# Tuning a minibinder against nucleoside 2-deoxyribosyltransferase

The target, a bacterial nucleoside 2-deoxyribosyltransferase: MIRHVRFNWWGSMRFFIAGIIQGSISELEIHSQEYRIRIREMLKNHFPEAGVFCPIEHHPNSLHYAFEKGQRTFFDLMARAGEADVLVAFLPEASMGTAIEMWEAFQHGRVVLAISPLKENWVVKFLTDAVVNSLEDLEDFITSGELDMLIERKRSSRQQ

The starting minibinder, 85 residues long: QRIRREDLDEIRRLLERGNEAELDEFFRRLRERQPFLREFSVEQLRNMSADSFLRILAGQMNKRGQYGSVAELERLARDIRRRRQ

A model of the two together, with the target as the first chain:
Amino acid sequence: MIRHVRFNWWGSMRFFIAGIIQGSISELEIHSQEYRIRIREMLKNHFPEAGVFCPIEHHPNSLHYAFEKGQRTFFDLMARAGEADVLVAFLPEASMGTAIEMWEAFQHGRVVLAISPLKENWVVKFLTDAVVNSLEDLEDFITSGELDMLIERKRSSRQQ
Amino acid sequence: QRIRREDLDEIRRLLERGNEAELDEFFRRLRERQPFLREFSVEQLRNMSADSFLRILAGQMNKRGQYGSVAELERLARDIRRRRQ
């Protein structure tokens, strides 16, 4: 046991993986969700003690929920997005559900990171602390320590 | 620009037994040699969690191809976490 730990206690970070599910698809079909697996792996490799929350893993059949359960789940997910330390949003195209989750994280002063080519979309541009273009760029952003520096910058700003 | 072995040895010592003055002097010196740390004040670095600091340092070493230093920093981080439990 270390008698005099000079640095702060090790704490686990909480990540929320947001991203396109339906987007503009009007039927009960969805975009591929493999990006969530890739993002989770990148995060766990770099932050082994982190909690990584992914809505699809908890609600794989959400598109088929009855109204009351769907509504309750919708609001619970928004609350969860606002309580995470970092929200990571995958937006290869626009998604209203993802935008709402980004808004909740933004409103609660959380770190918001997007993977998106939509640099001029106002949700992507104004609700984020950083935007990367691809999952490959995300991996570099994480492994270089740039995400850690972004988190620390935001934490320091809140503690003034 | 390189993280020296001396710096790695000092990090290990400071995380175990460093006081505030020793940490401030170390971070002041390290910031002079490592531009990526200059966006943080000495006070911010001292107050940063050990795991955040070590991940930032390891990530920058990885970017520079200093993989031996990355492995040592990751081992150090694991040792500190184990001692907390």

The site includes a helical stretch of the target where hydrophobic Met149 lies among polar Ser144, Glu146, Asp148, Glu152, Arg153 and Ser156. It extends to the target's His46, Phe47 and Glu49, and to a loop carrying Phe7. All structures and binding effects here are model predictions, and experiments might disagree.

## Round 1: G18W

The binder's Gly18, in a loop, only grazes target Arg6. Is G18W likely to make the binder stickier?

Yes, it is predicted to be far stickier, and this design becomes the current lead. The tryptophan finds no lasting contact. Elsewhere, binder Gln60 settles against target Met149, while binder Arg81 and Arg84 let go of target Glu49 and Trp9. These changes do not readily explain the gain.

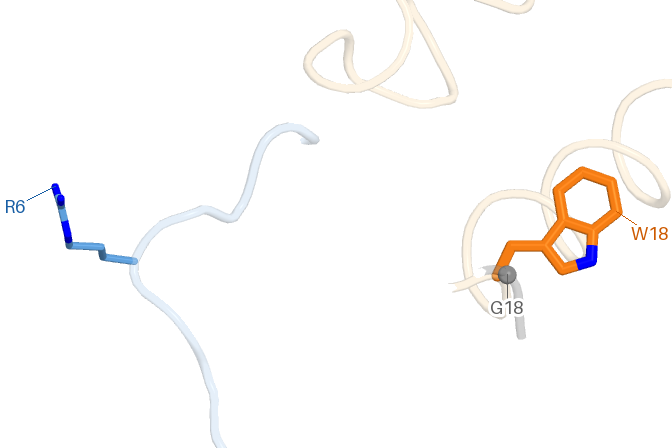
G18W beside target Arg6, with the old side chain gray, the new one orange and the target blue. Each close-up shows one of several predicted models, with close polar atoms joined by dashes; only those that persist from model to model count as bonds in the text.

## Round 2: F36S and Q60R

The binder's loop residue Phe36 brushes target Met149. Its Gln60, in helix 4, rests on that methionine and hydrogen-bonds to the backbone of target Ser144. Do F36S and Q60R disrupt association with the target?

Yes, predicted association suffers greatly. The serine still brushes the methionine, while the arginine trades glutamine's contacts for a salt bridge to target Glu146. That may be a poor exchange, though either mutation could be responsible.

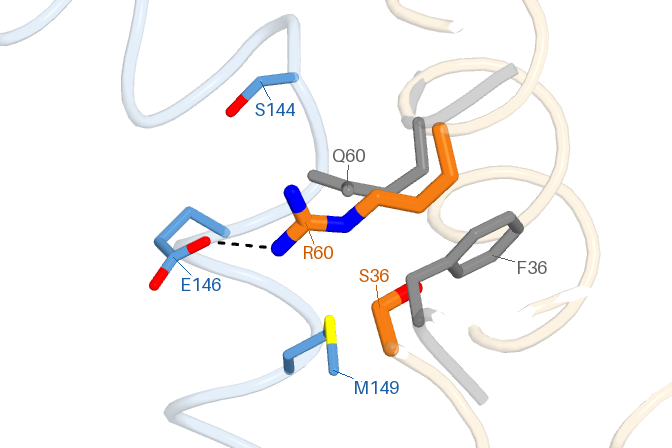
Q60R and F36S with target Ser144, Glu146 and Met149.

## Round 3: F40G

From a binder loop, Phe40 lies against target Met149, Glu152 and Arg153. Does F40G bring about stronger binding than the current lead's?

No, modelled binding weakens sharply. Glycine keeps no stable contact, and binder Gln44 loses its hydrogen bond to target Ser156. The ring probably matters because it covers the methionine and the nonpolar stems of its charged neighbors.

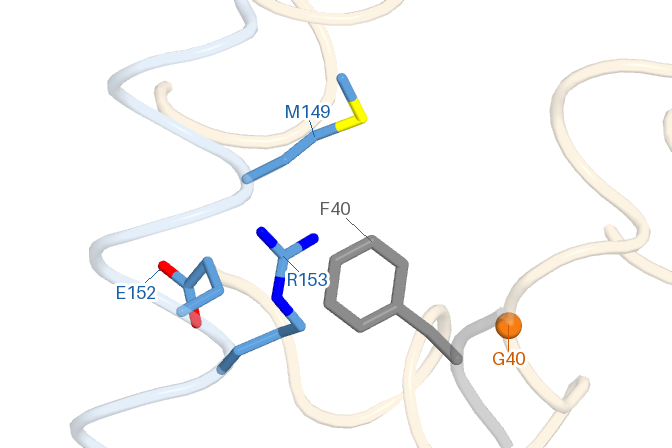
F40G with target Met149, Glu152 and Arg153.

## Round 4: M48K

The binder's Met48, in the loop before helix 4, leans on target Glu152. Is M48K likely to make the binder stickier?

No, it is expected to be far less sticky. No reliable bound arrangement emerges, so there are no new contacts to read. Lysine might seem a natural partner for glutamate, but this position may need nonpolar packing instead.

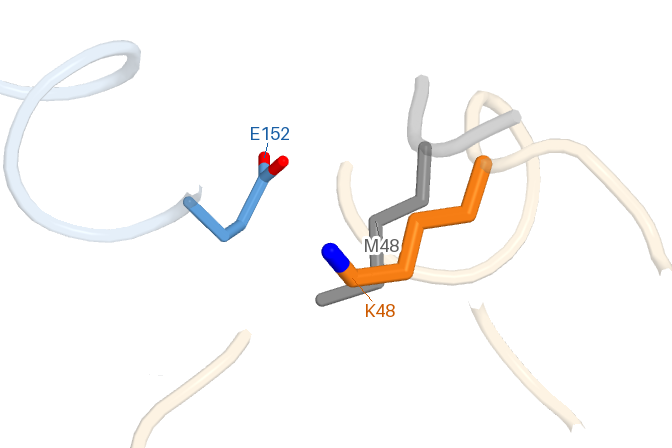
M48K with target Glu152.

## Round 5: R55L and I56L

In binder helix 4, Arg55 lies against target His46, Phe47 and Asp148, forming a salt bridge with the last. Its neighbor Ile56 meets target Asp148 and Met149. Do R55L and I56L disrupt association?

Yes, computed association is severely disrupted, and the binder cannot be placed with confidence. Leucine cannot form the salt bridge, and it branches differently from isoleucine, but this pair alone cannot separate those effects.

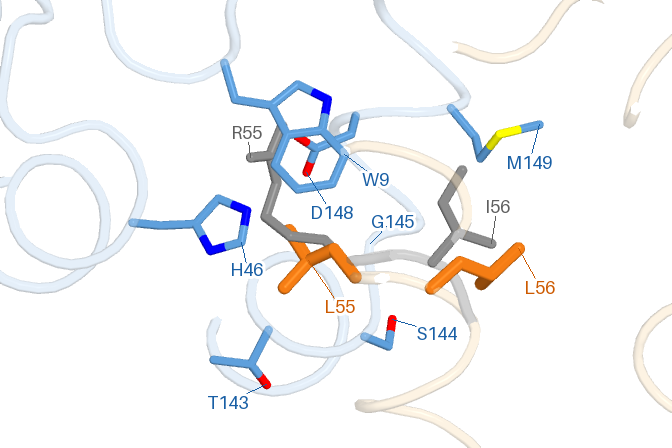
R55L and I56L amid target residues including His46, Asp148 and Met149.

## Round 6: E39V and F40M

The binder's loop residues Glu39 and Phe40 both contact target Met149 and Arg153. The glutamate forms a salt bridge with that arginine, and the ring also reaches target Glu152. Do E39V and F40M produce stronger binding?

No, much weaker binding is predicted. Valine hardly reaches the target, the new methionine holds only target Met149, and binder Gln44 loses its hydrogen bond. Losing the charge pair, the broad ring or both could account for this.

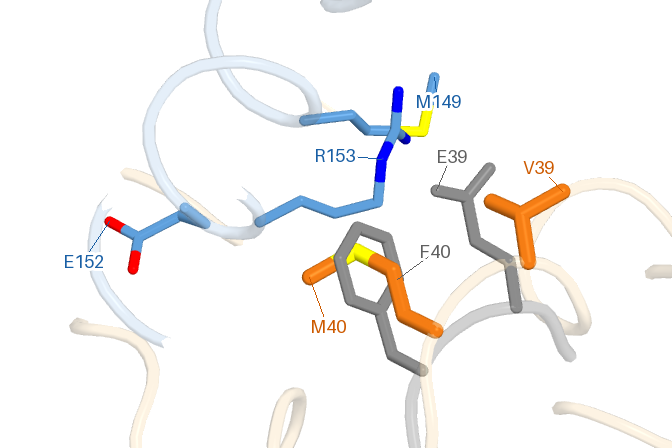
F40M and E39V with target Met149, Glu152 and Arg153.

## Round 7: R55L

Binder Arg55 pairs with target Asp148 and rests against target His46 and Phe47. Is R55L alone likely to make the binder stickier?

No, it is predicted to be less sticky. Leucine still meets target His46 and Asp148, and binder Arg5 gains a hydrogen bond to that histidine's backbone. The likely cost is the missing salt bridge and the lost reach to target Phe47.

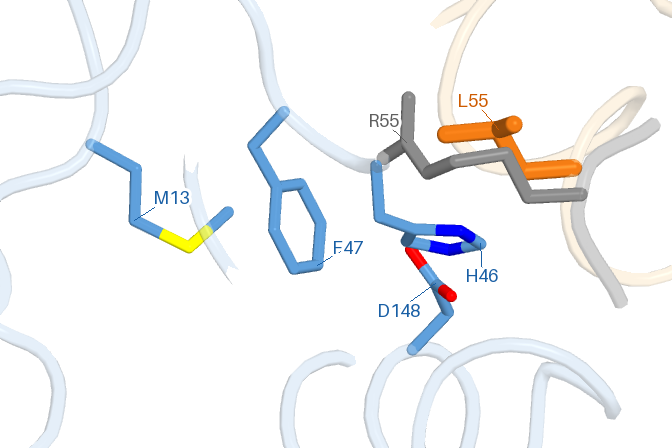
R55L with target Met13, His46, Phe47 and Asp148.

## Round 8: F40V and R55N

Binder Phe40 covers target Met149, Glu152 and Arg153, while binder Arg55 spans target His46, Phe47 and Asp148. Do F40V and R55N disrupt association?

Yes, modelled association is impaired. The binder shifts, with valine touching only target Met149 and asparagine hydrogen-bonding to target His46 and Asp148. These bonds and the contacts gained elsewhere apparently fall short of replacing the ring and the salt bridge.

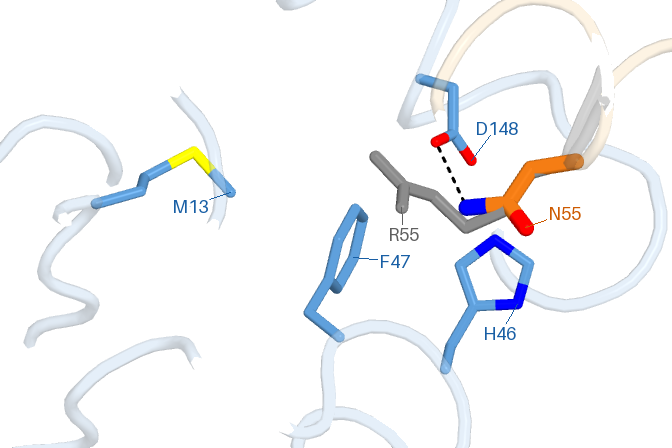
R55N with target Met13, His46, Phe47 and Asp148.

## Round 9: F40R

The ring of binder Phe40 touches target Met149, acidic Glu152 and basic Arg153. Does F40R give stronger binding than the current lead's?

No, predicted binding falls steeply. The new arginine loses the ring's packing and sits near target Arg153, where the like charges probably repel. Binder Gln44 again parts from target Ser156.

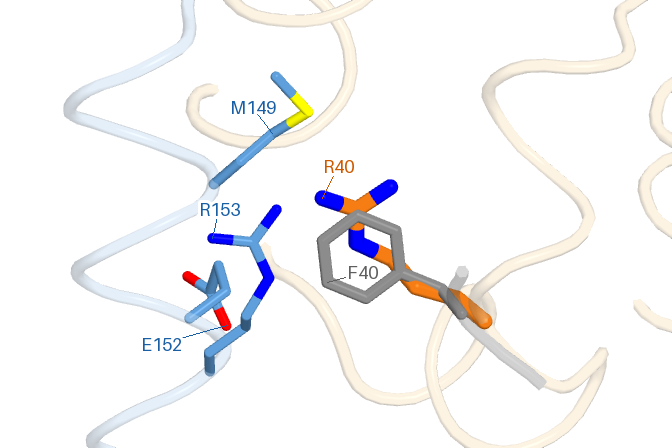
F40R with target Met149, Glu152 and Arg153.

## Round 10: I56R

Binder Ile56 sits against target Asp148 and Met149. Is I56R likely to make the binder stickier?

No, the prediction is for a far less sticky binder. With no trustworthy bound position, the cause is uncertain. A long, charged side chain may not fit here, even with an aspartate nearby.

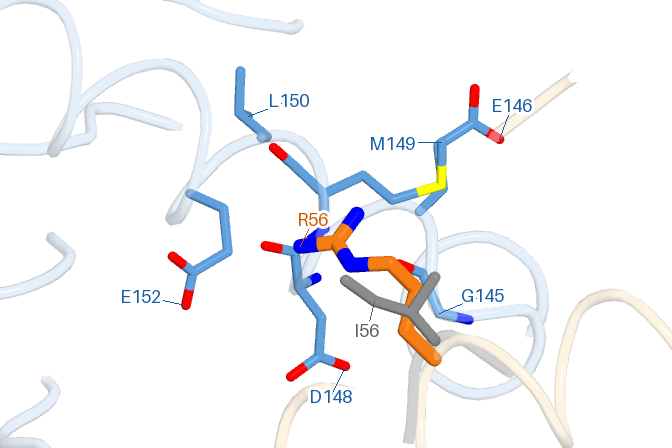
I56R laid onto the earlier design's pose, with target residues including Asp148, Met149 and Glu152.

## Round 11: E16M and M61L

Neither Glu16 in binder helix 1 nor Met61 in binder helix 4 keeps a regular contact with the target. Do E16M and M61L disrupt association?

No, predicted association improves, and both mutations join G18W in the current lead. The new methionine nestles against target Phe7, while the leucine makes no lasting contact. A flexible nonpolar chain suits an aromatic ring and may explain the gain, though neither mutation is tested alone.

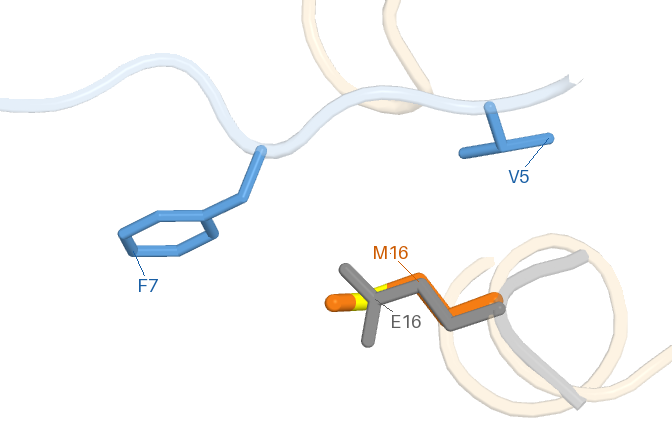
E16M with target Val5 and Phe7.

## Round 12: R55Y and I56F

Together, binder Arg55 and Ile56 cover target His46, Phe47, Asp148 and Met149. Do R55Y and I56F bring about stronger binding?

No, computed binding is far weaker, and the binder's placement becomes uncertain. Adjacent rings may be too bulky here, and tyrosine lacks the charge for a salt bridge.

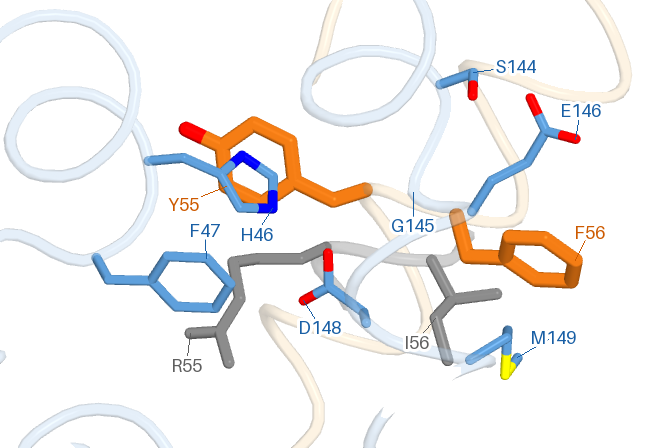
R55Y and I56F amid target residues including His46, Phe47, Asp148 and Met149.

## Round 13: R46M and R55K

Arg46, in binder helix 3, skims target His4 and Val5. Binder Arg55 engages target His46, Phe47 and Asp148. Are R46M and R55K likely to make the binder stickier?

No, it is expected to be less sticky. Methionine finds no steady partner. Lysine keeps the salt bridge and hydrogen-bonds to the backbone of target His46, but misses target Phe47. Arginine's broad, flat tip may offer more than charge, although R46M could also be responsible.

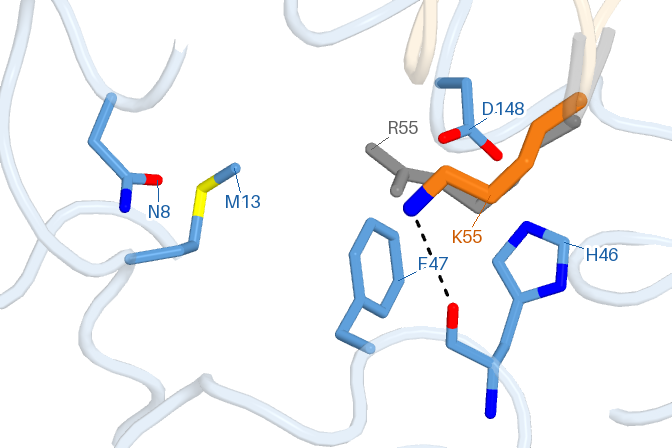
R55K with target residues including His46, Phe47 and Asp148.

## Round 14: R46H and M48L

Binder Arg46 lightly touches target His4 and Val5, and binder Met48 rests on target Glu152. Do R46H and M48L disrupt association?

Yes, association is predicted to weaken. Histidine grazes target Arg3, Arg6 and Phe7. Leucine still contacts target Glu152, but binder Ser52 loses its hydrogen bond to that glutamate. These modest changes do not single out a cause.

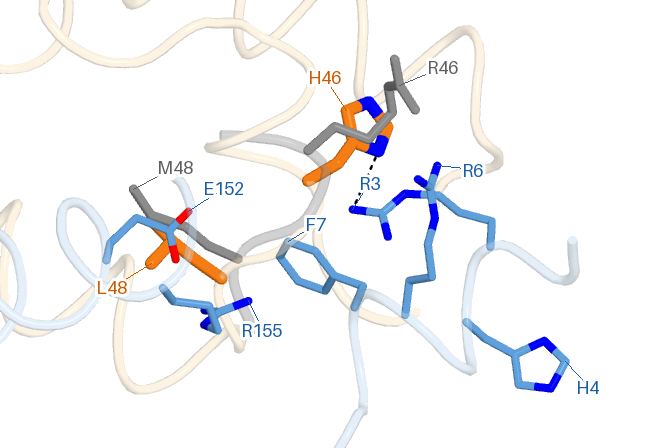
M48L and R46H with target residues including His4, Arg6, Phe7 and Glu152.

## Round 15: Q66L

The binder's Gln66 lies in a loop, with no persistent target contact. Does Q66L lead to stronger binding?

No, modelled binding roughly matches that of the current lead, and the mutation is not kept. Leucine does not engage the target either. The hydrogen bond from binder Ser52 to target Glu152 disappears, suggesting that it contributes little.

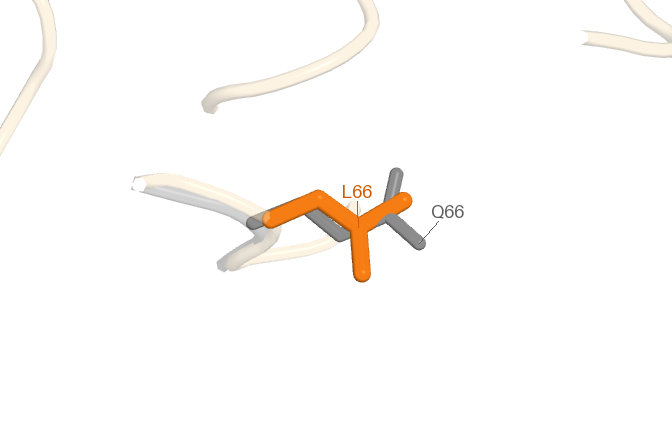
Q66L, with no target residue near enough to draw.

## Round 16: I56L

Binder Ile56 presses on target Asp148 and Met149. Is I56L alone likely to make the binder stickier?

No, it is predicted to be far less sticky. Leucine touches the same residues, and binder Lys63 gains contact with target Ser144. Binder Ser52 loses its hydrogen bond, but that seemed harmless in round 15. The contacts leave the drop unexplained, though isoleucine's exact shape may matter.

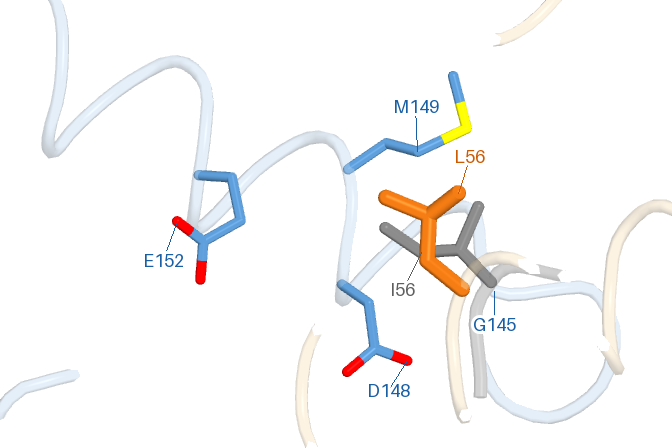
I56L with target Gly145, Asp148, Met149 and Glu152.

## Round 17: E20T and I56M

Glu20, in binder helix 2, just reaches target His4, while binder Ile56 meets target Asp148 and Met149. Do E20T and I56M disrupt association?

Yes, computed association is badly disrupted. Threonine has no stable contact. Methionine keeps isoleucine's partners, but the binder shifts, its Arg55 no longer lies against target Asp148, and its Ser52 loses the hydrogen bond. This fits a need for isoleucine's shape, without ruling out an effect of E20T.

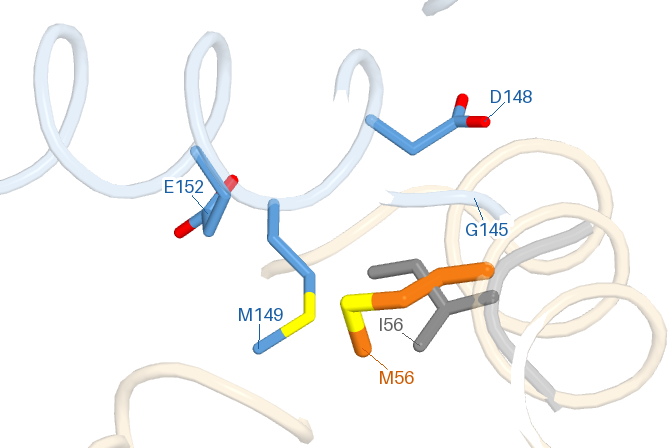
I56M with target Gly145, Asp148, Met149 and Glu152.

## What does this target want from a binder?

The best design carries G18W, E16M and M61L, and is predicted to bind far better than the start: QRIRREDLDEIRRLLMRWNEAELDEFFRRLRERQPFLREFSVEQLRNMSADSFLRILAGQLNKRGQYGSVAELERLARDIRRRRQ

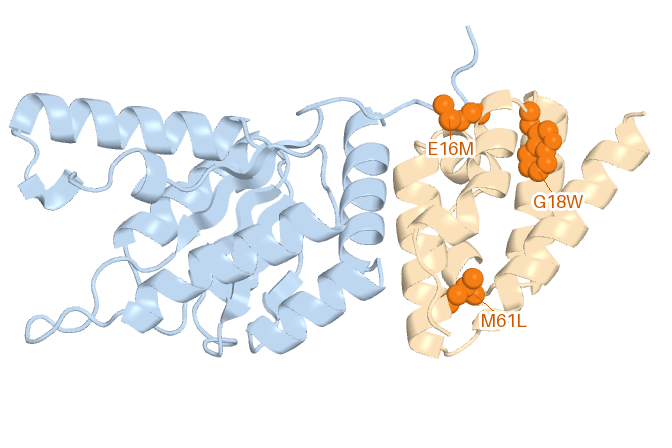
The final complex, with the target pale blue, the binder pale orange and the side chains that differ from the start as orange spheres.

The predictions favor close packing around target Asp148, Met149, Glu152 and Arg153. On the binder, that means an aromatic Phe40, a branched Ile56 and probably a nonpolar Met48, along with Arg55, which both pairs with target Asp148 and reaches target His46 and Phe47. Binder Glu39 and Gln60 also look worth keeping, though each is changed only alongside another mutation.

The predicted gains come from outside this core. Binder Met16, introduced together with Leu61, adds nonpolar contact with target Phe7. Binder Trp18 is strongly favored for unclear reasons, although in the confidently modelled final complex its backbone hydrogen-bonds to target His4.

The predictions argue against shrinking binder position 40, placing positive charge at 40, 48 or 56, or removing it from 55. At binder position 56, even a swap as conservative as leucine is strongly disfavored.